Designing a minibinder against a bacterial DUF6876 domain-containing protein

A tryptophan on a helix was the landmark of this site on the target, a bacterial DUF6876 domain-containing protein. The site also took in a short strand and nearby loops. All structures and binding effects here were computational predictions, with no experimental measurements behind them.

Target sequence: MKKHELNLDQFTGTENYYRYYDMLLTDGAHYLAEKAGCFWLMDVIWSYVISKKWANREDFLTCTLSANNSVGKVVFDDGNDNLLATQEIPYTDFPLNKIRLFIVWNGNQFVVMLPGEY

Starting minibinder, 91 residues: NSKYSKIYSSDELLSFMIKMSEEAKGKDEFKAVLKDFEFTVTFDGKTGKMIVRDLKSPDKEVVFENTIEIDDDDEDILPNLVNFKAYLEQR

In silico complex, binder last:
């Protein structure tokens, strides 16, 4: 991909929240999903939040996608160097080599955001 | 990909994924079918492996496989199923 750039630095807070399954996406997370074509990554996040039952148990999580040579890996941790889960991604056309998302419990549901929006 | 988005409605896929993930718990092997795909999950102690076959293909070809690590008290295959959905949408 040419850098028809993902301008992620513009996101320093959020005006809107977008419902996605039982989660919320910030402006930055929603922009990323649309422009990088990665709503599939939001699905992966949802599947782990549900399957690992993180609701009411984790206040803060990170999700890191690494993508090289059309192969990806998603890593979840708690922000304190404790690995919680990994998921191999057999094929991805994600346009960056790495992206990090925060997954933050707001008392009612998880909010997925760019780090700059935290 | 619009081609594969016609296979699933959001509600149908969600219901299937939740139901299959519950029914697979505690089994060494579990199979289910949604539309033209057959899903087989096997557990070998620490991992869950899922294979998806295309039932419309002449030889029921495997079109996807994935493996996840399974906790002792959390045999949930929802991530396998969602990984297949992610694969279809990006191809």
């Amino acid at each position: 991909m040419k850098k028809h750039e993902l301008n992620l630095d513009q996101f320093t807070g959020t005006e809107n929240y977008y419902r996605y399954y039982d989660m919320l996406l910030t402006d930055g997370a929603h922009y990323l999903a649309e422009k990088a074509g990665c709503f599939w990554l939001m699905d992966v996040i949802w599947s782990y939040v549900i399957s690992k039952k993180w609701a009411n148990r984790e206040d803060f999580l990170t999700c890191t996608l690494s993508a090289n040579n059309s192969v990806g890996k998603v890593v979840f941790d708690d922000g304190n160097d404790n690995l919680l889960a990994t998921q191999e991604i057999p094929y991805t056309d994600f346009p960056l080599n790495k992206i990090r998302l925060f997954i933050v419990w707001n008392g009612n549901q998880f909010v997925v955001m760019l780090p700059g929006e935290y | 990909n619009s081609k594969y988005s016609k296979i699933y409605s959001s509600d149908e896929l969600l219901s299937f994924m939740i139901k299959m993930s519950e029914e697979a718990k505690g089994k060494d092997e579990f199979k289910a079918v949604l539309k033209d795909f057959e899903f087989t999950v096997t557990f070998d102690g620490k991992t869950g492996k899922m294979i998806v076959r295309d039932l419309k293909s002449p030889d029921k070809e495997v079109v996807f496989e994935n493996t996840i690590e399974i906790d002792d008290d959390d045999e949930d295959i929802l991530p396998n199923l969602v990984n297949f959905k992610a694969y279809l949408e990006q191809r």

Every replacement was in the binder. Each mutant was built from, and compared with, the best design so far, called the parent.

1. The first mutant combined p.Val82Lys and p.Asn83Gln in the binder's second helix. Val82 had rested against target Asp43, Val44, Trp46 and Ser47, while Asn83 lay against target Gln87 and hydrogen-bonded to the Glu88 backbone. The result was a large predicted loss, with no reliable binding position. Both longer side chains may have crowded a close fit.

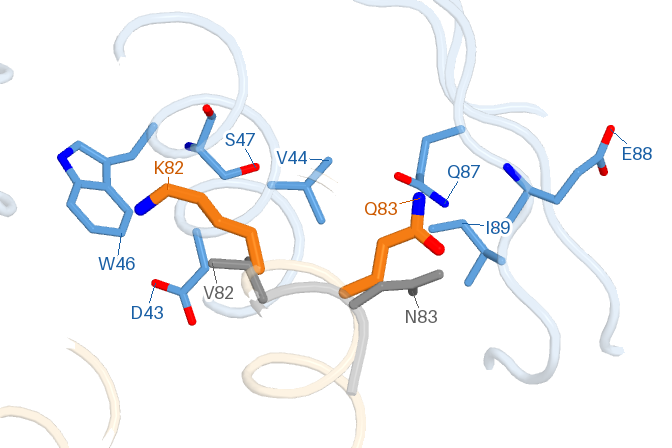
Binder p.Val82Lys and p.Asn83Gln are overlaid on the parent's pose near target Asp43, Trp46 and Gln87, with old side chains gray, new ones orange and target residues blue. Here and below, any dashes link polar atoms that lie close in one sampled model; only those that persist from model to model count as bonds in the text.

2. Next came p.Asn80Gln, at a position on the same helix with no consistent target contact. Predicted affinity increased, and this mutant became the parent. Gln80 brushed target Tyr48 and Gln87. Its extra methylene gave it more reach, though such light contacts only partly explained the gain.

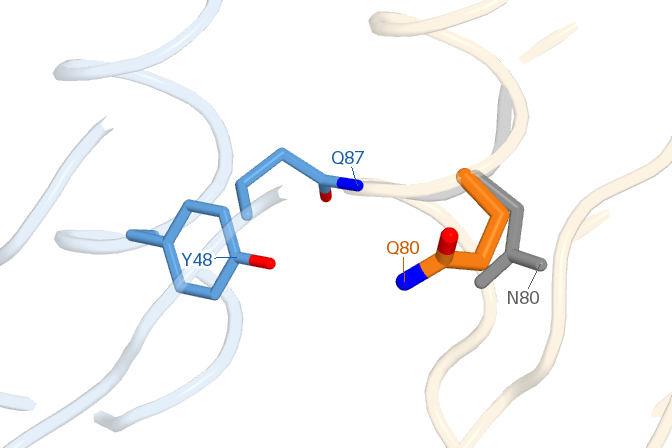
Binder p.Asn80Gln is shown with target Tyr48 and Gln87.

3. This mutant paired p.Leu78Asn with p.Val82Tyr. Leu78 had lain against target Trp46, Ser47 and Ile50, a helical turn from Val82's patch. It was a much poorer predicted binder and could not be placed with confidence. Asparagine was probably too polar for the tryptophan and isoleucine surface, or tyrosine too bulky for the valine's space.

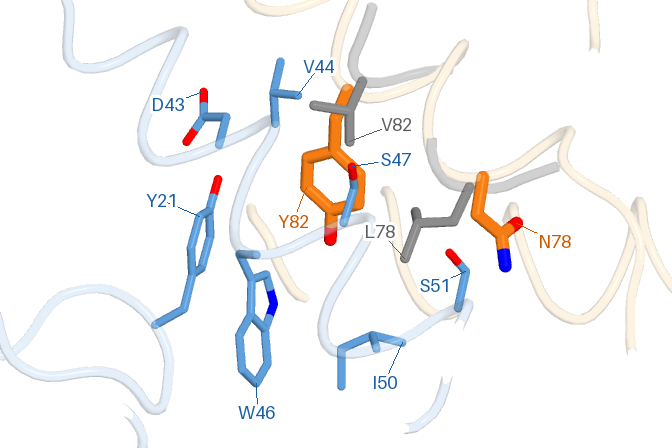
Binder p.Val82Tyr and p.Leu78Asn are shown with target Asp43, Trp46, Ser47 and Ile50.

4. With p.Val82Ala and p.Lys85Met, the changes fell on the valine facing the target helix and a lysine salt-bridged to target Asp43. Predicted affinity decreased sharply. Ala82 only grazed target Asp43, Val44 and Ser47, and Met85 found no regular partner. Binder Met17 gained contact with target Trp46, but binder Phe64 left target Pro90. Thinner packing and the missing charge pair were both plausible causes.

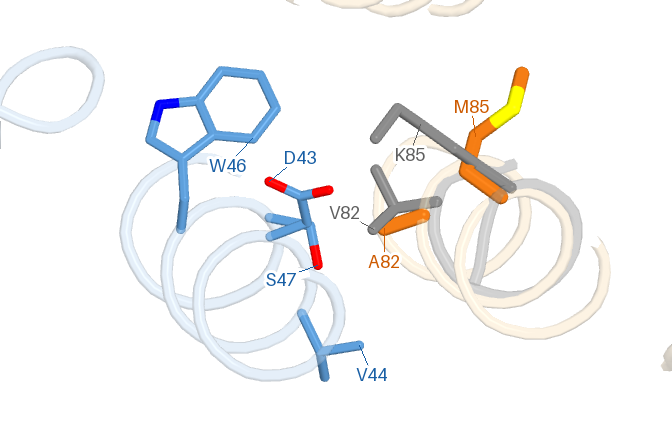
Binder p.Val82Ala and p.Lys85Met are shown with target Asp43, Val44, Trp46 and Ser47.

5. Here p.Asp76Ala, p.Val82Arg and p.Ala86Leu came together. Loop residue Asp76 had touched target Ser51, Val82 the surface around target Trp46, and Ala86 target Trp40. The set was predicted to be severely damaging, leaving no trustworthy pose. Two bulkier side chains on the contact face may have held the helix off the target.

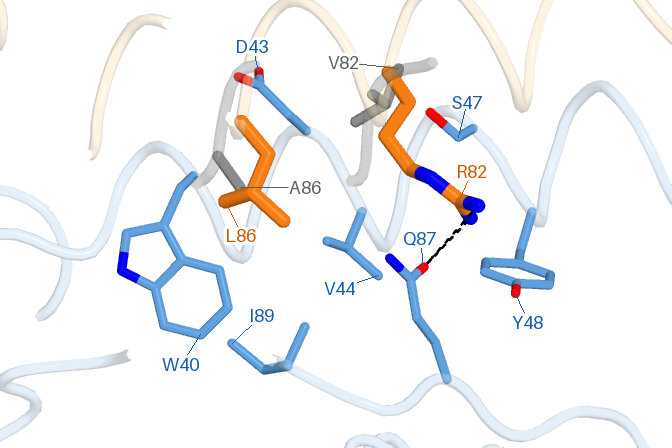
Binder p.Val82Arg and p.Ala86Leu are shown with target Trp40, Asp43, Val44 and Ser47.

6. The single replacement p.Gln90Lys altered the end of the second helix. Gln90 had nestled against target Trp40, Tyr91 and Thr92, hydrogen-bonding to Trp40, Thr92 and the backbone of Tyr91 and Asp93. A large predicted loss followed, and the complex became too uncertain to interpret. An amide both donates and accepts hydrogen bonds, whereas lysine's charged tip only donates, so it probably could not sustain this network.

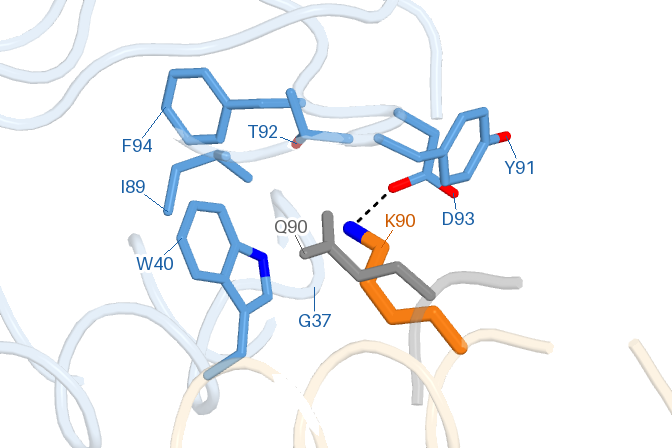
Binder p.Gln90Lys is shown with target Trp40, Tyr91, Thr92 and Asp93.

7. This mutant carried p.Ile18Val, p.Glu89Arg and p.Arg91Gly. Ile18, in the first helix, had touched target Trp46, Glu89 had sat near the like charge of target Asp43, and terminal Arg91 had leaned on target Tyr91. Predicted affinity decreased. Val18 scarcely reached Trp46, Arg89 had no steady partner, and Gly91 made a backbone hydrogen bond to target Asp93. Reduced packing on two aromatic rings may have outweighed any relief of repulsion.

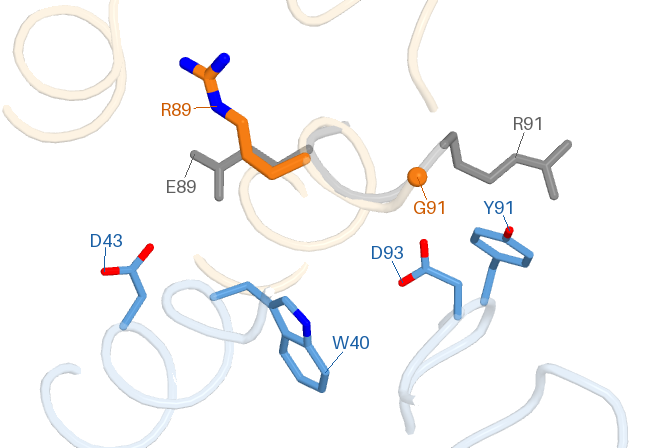
Binder p.Glu89Arg and p.Arg91Gly are shown with target Trp40, Asp43, Tyr91 and Asp93.

8. The replacements p.Ser10Leu, in the first helix, and p.Gly26Asp and p.Glu75Asp, in loops, involved residues without consistent target contacts. They gave a predicted gain and were carried forward. Of the three, only Asp75 reached the target, grazing Ser51. Binder Asp73 gained a backbone hydrogen bond to target Lys53, and binder Asp74 a salt bridge to target Lys52, while binder Leu14 and Ile18 lost their target packing. The acidic loop may have settled better against the lysines, but no single replacement could be credited.

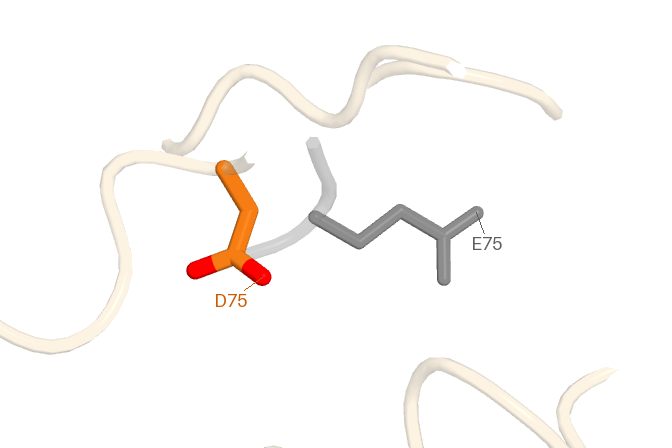
Binder p.Glu75Asp is shown, with no target residue close enough to draw.

9. Next were p.Phe64Tyr, p.Lys85Glu and p.Ala86Ile. The old residues had met target Pro90, Asp43 and Trp40, respectively. This was a poorer predicted binder. Tyr64 only skimmed Pro90, Glu85 lost the salt bridge, and Ile86 still touched Trp40. Elsewhere, binder Val82 lost target Val44, and binder Tyr87 moved from target Tyr91 to Pro90. The charge reversal was a reasonable suspect, as Met85 had also broken that pair, though neither was tested alone.

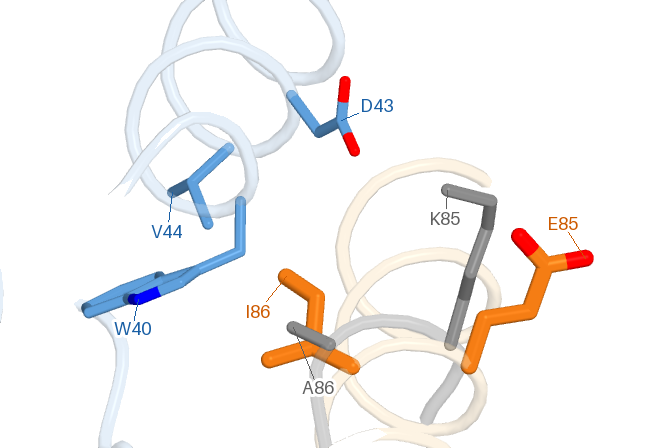
Binder p.Ala86Ile and p.Lys85Glu are shown with target Trp40, Asp43 and Val44.

10. On its own, p.Phe64Val changed the strand residue that covered target Pro90. Predicted affinity fell steeply. Val64 made no lasting target contact, and the hydrogen bonds from binder Asp73 to target Lys53 and binder Asn83 to target Glu88 disappeared. Aromatic faces stack well on proline, and valine probably lacked the necessary reach. Tyr64's faint contact suggested that the ring's exact fit mattered too.

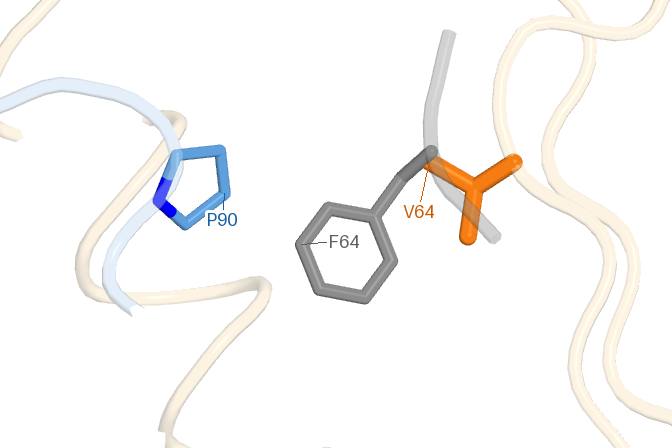
Binder p.Phe64Val is shown with target Pro90.

11. This mutant combined p.Leu78Val, p.Asn83Gln and p.Tyr87His. Leu78 had faced target Trp46, Ser47 and Ile50, Asn83 target Gln87 and Glu88, and binder Tyr87 target Tyr91. The combination was predicted to be highly damaging, and no dependable pose emerged. Smaller side chains at 78 and 87 may have left gaps, while glutamine may have overshot asparagine's backbone partner.

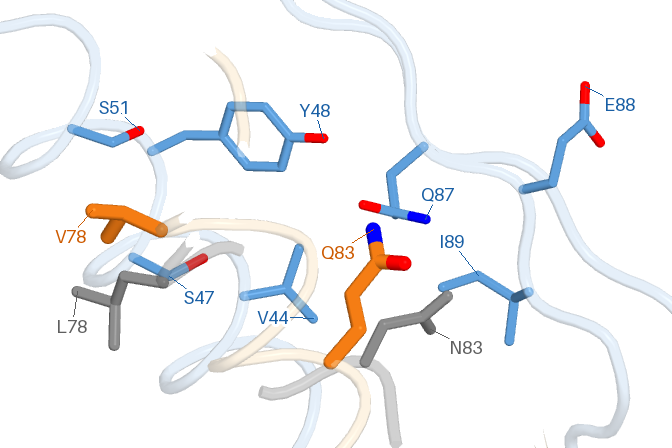
Binder p.Leu78Val and p.Asn83Gln are overlaid on the parent's pose near target Ser47, Ser51, Gln87 and Glu88.

12. The pair p.Pro79Ile and p.Gln80Pro sat early in the second helix. Pro79 had contacted target Ser47, Tyr48 and Ser51, and Gln80 by then hydrogen-bonded to target Gln87. They were predicted to be tolerated, with little change, and the parent stayed. Ile79 kept proline's partners, while Pro80 had none. The binder shifted, losing the Asp73 and Asp74 links to the target lysines but bringing its Leu10 onto target Tyr21 and Trp46. Another nonpolar side chain could apparently serve at 79.

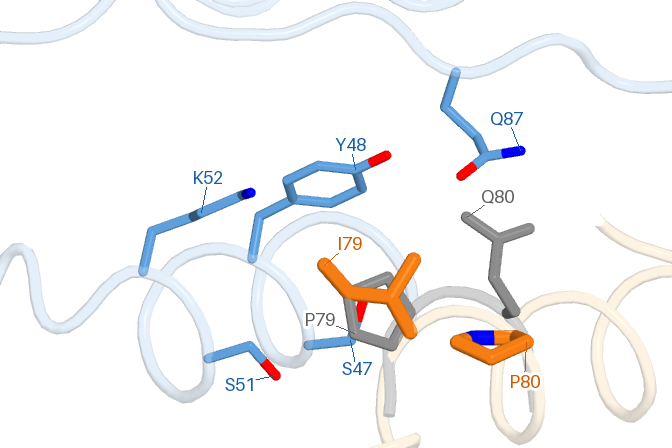
Binder p.Pro79Ile and p.Gln80Pro are shown with target Ser47, Tyr48, Ser51 and Gln87.

13. With p.Ile7Thr and p.Asn66Gln, the mutant altered a loop residue lacking steady target contact and a strand residue that just reached target Gln87. The pair was predicted to be advantageous and entered the parent. Thr7 stayed off the target, and Gln66 lightly touched target Gln87, Glu88 and Pro90. Binder Leu10 now lay against target Tyr21, Asp43 and Trp46. That added packing may have explained the gain, although which replacement brought it about was unclear.

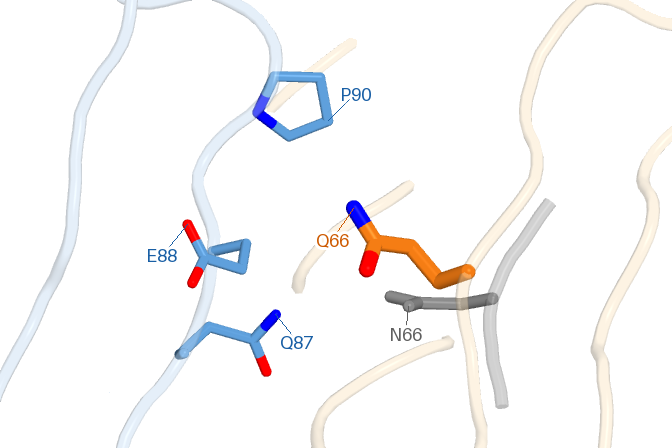
Binder p.Asn66Gln is shown with target Gln87, Glu88 and Pro90.

14. Then came p.Ile77Gly and p.Gln80Thr in the second helix. Ile77 had no regular target partner, and Gln80 had bonded to target Gln87. Predicted affinity was essentially unchanged, so the parent was retained. Neither new residue engaged the target, but binder Gln66 hydrogen-bonded to target Gln87, and binder Asp76 formed a salt bridge with target Lys52. As with Pro80, the bond from Gln80 appeared dispensable when other contacts formed.

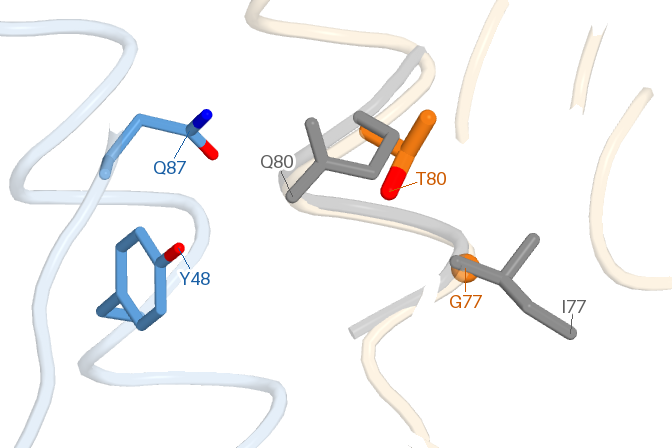
Binder p.Gln80Thr and p.Ile77Gly are shown with target Tyr48 and Gln87.

15. This mutant carried p.Asp73Pro, p.Asp76Glu and p.Ala86Gln. Asp73 had made a backbone hydrogen bond to target Lys53, Asp76 had grazed target Tyr48, and Ala86 had touched target Trp40. The predicted loss was large. Both loop positions lost contact. Gln86 lay on Trp40 and bonded to the target Tyr91 backbone, while binder Gln90 lost its packing and hydrogen bond with Trp40. The larger residue at 86 may have displaced this important neighbour.

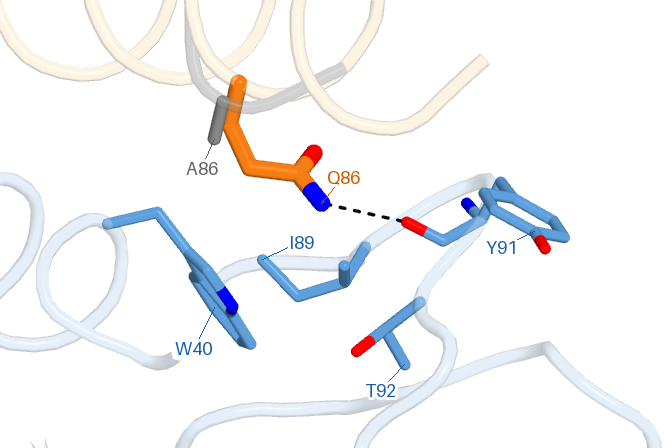
Binder p.Ala86Gln is shown with target Trp40, Ile89, Tyr91 and Thr92.

16. Here p.Leu78Asn and p.Val82Tyr were joined by p.Asn83Arg, replacing two residues on the target helix around Trp46 and one on its strand at Gln87 and Glu88. This was a far poorer predicted binder. In a shifted pose, Asn78 lost contact, Tyr82 lay on target Tyr21, Trp46 and Ile50, and Arg83 hydrogen-bonded to target Ser47 and Ser51. Binder Leu10 and Leu14 both left Trp46. The new contacts apparently could not make up for the original close packing.

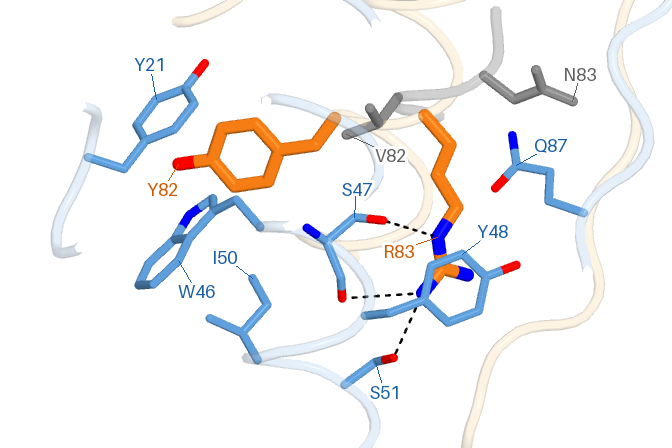
Binder p.Val82Tyr and p.Asn83Arg are shown with target Tyr21, Trp46, Ser47, Ile50 and Ser51.

17. The replacements p.Gln66Phe, p.Asp76Gln and p.Pro79Asp were made together. Gln66 had skimmed target Gln87, Glu88 and Pro90, Asp76 had brushed target Tyr48, and Pro79 had sat on target Ser47, Tyr48 and Ser51. Predicted affinity decreased greatly. The binder moved, and none of the new residues held a target contact. Binder Phe64 also left target Pro90, and binder Arg91 left target Tyr91. Unlike isoleucine, aspartate at 79 may have been too costly to bury, though its effect was not isolated.

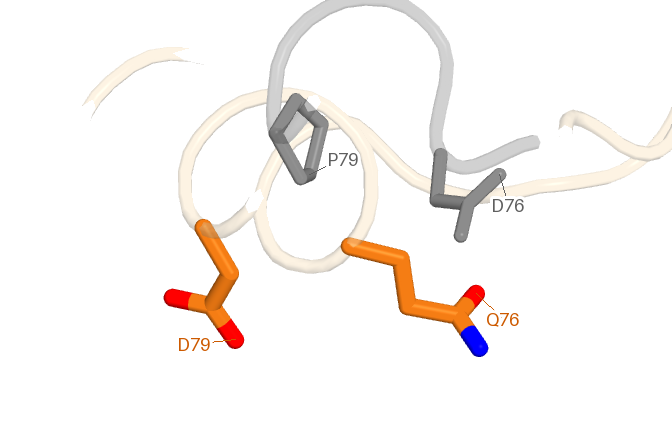
Binder p.Pro79Asp and p.Asp76Gln are shown with the parent overlaid on the new pose and no target residue close enough to draw.

The best design overall was mutant 13, carrying p.Ile7Thr, p.Ser10Leu, p.Gly26Asp, p.Asn66Gln, p.Glu75Asp and p.Asn80Gln. It was a far better predicted binder than the start, with a confidently modelled interface.

Final sequence: NSKYSKTYSLDELLSFMIKMSEEAKDKDEFKAVLKDFEFTVTFDGKTGKMIVRDLKSPDKEVVFEQTIEIDDDDDDILPQLVNFKAYLEQR

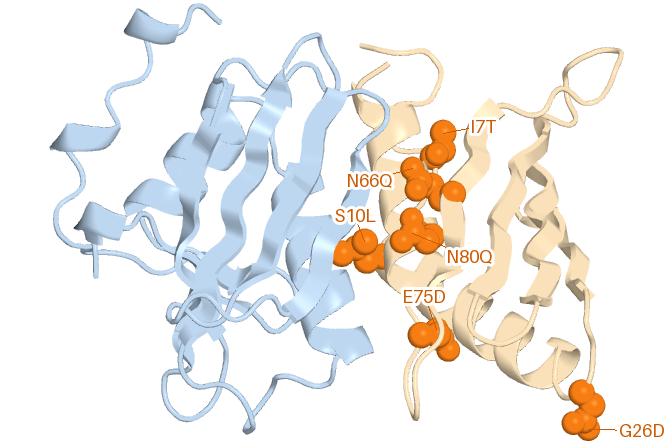
The whole final complex is shown with the target pale blue, the binder pale orange and side chains that differ from the start as orange spheres.

For this target, the predictions favored a closely fitting helix with an anchor alongside it. The clearest requirements, each tested alone, were binder Gln90, whose amide suited target Trp40 and the Tyr91 to Asp93 loop, and binder Phe64, whose ring covered target Pro90.

Combined replacements gave less direct support for the rest. The surface around target Trp46 favored aliphatic side chains, with binder Leu78 and Val82 at the centre and Leu10 and Leu14 nearby. Binder position 79 accepted proline or isoleucine, and 86 did best as a small alanine against target Trp40. The polar partners favored were binder Asn83 at the target Glu88 backbone, binder Lys85 at target Asp43, and an acidic binder loop near target Lys52 and Lys53.

The predictions argued against resizing Val82, lengthening Asn83, enlarging Ala86, shrinking Phe64, removing Lys85's charge, or putting polar or charged residues at 78, 79 or 82, as well as lysine at 90. Every predicted gain came from changing peripheral positions while those central residues stayed intact.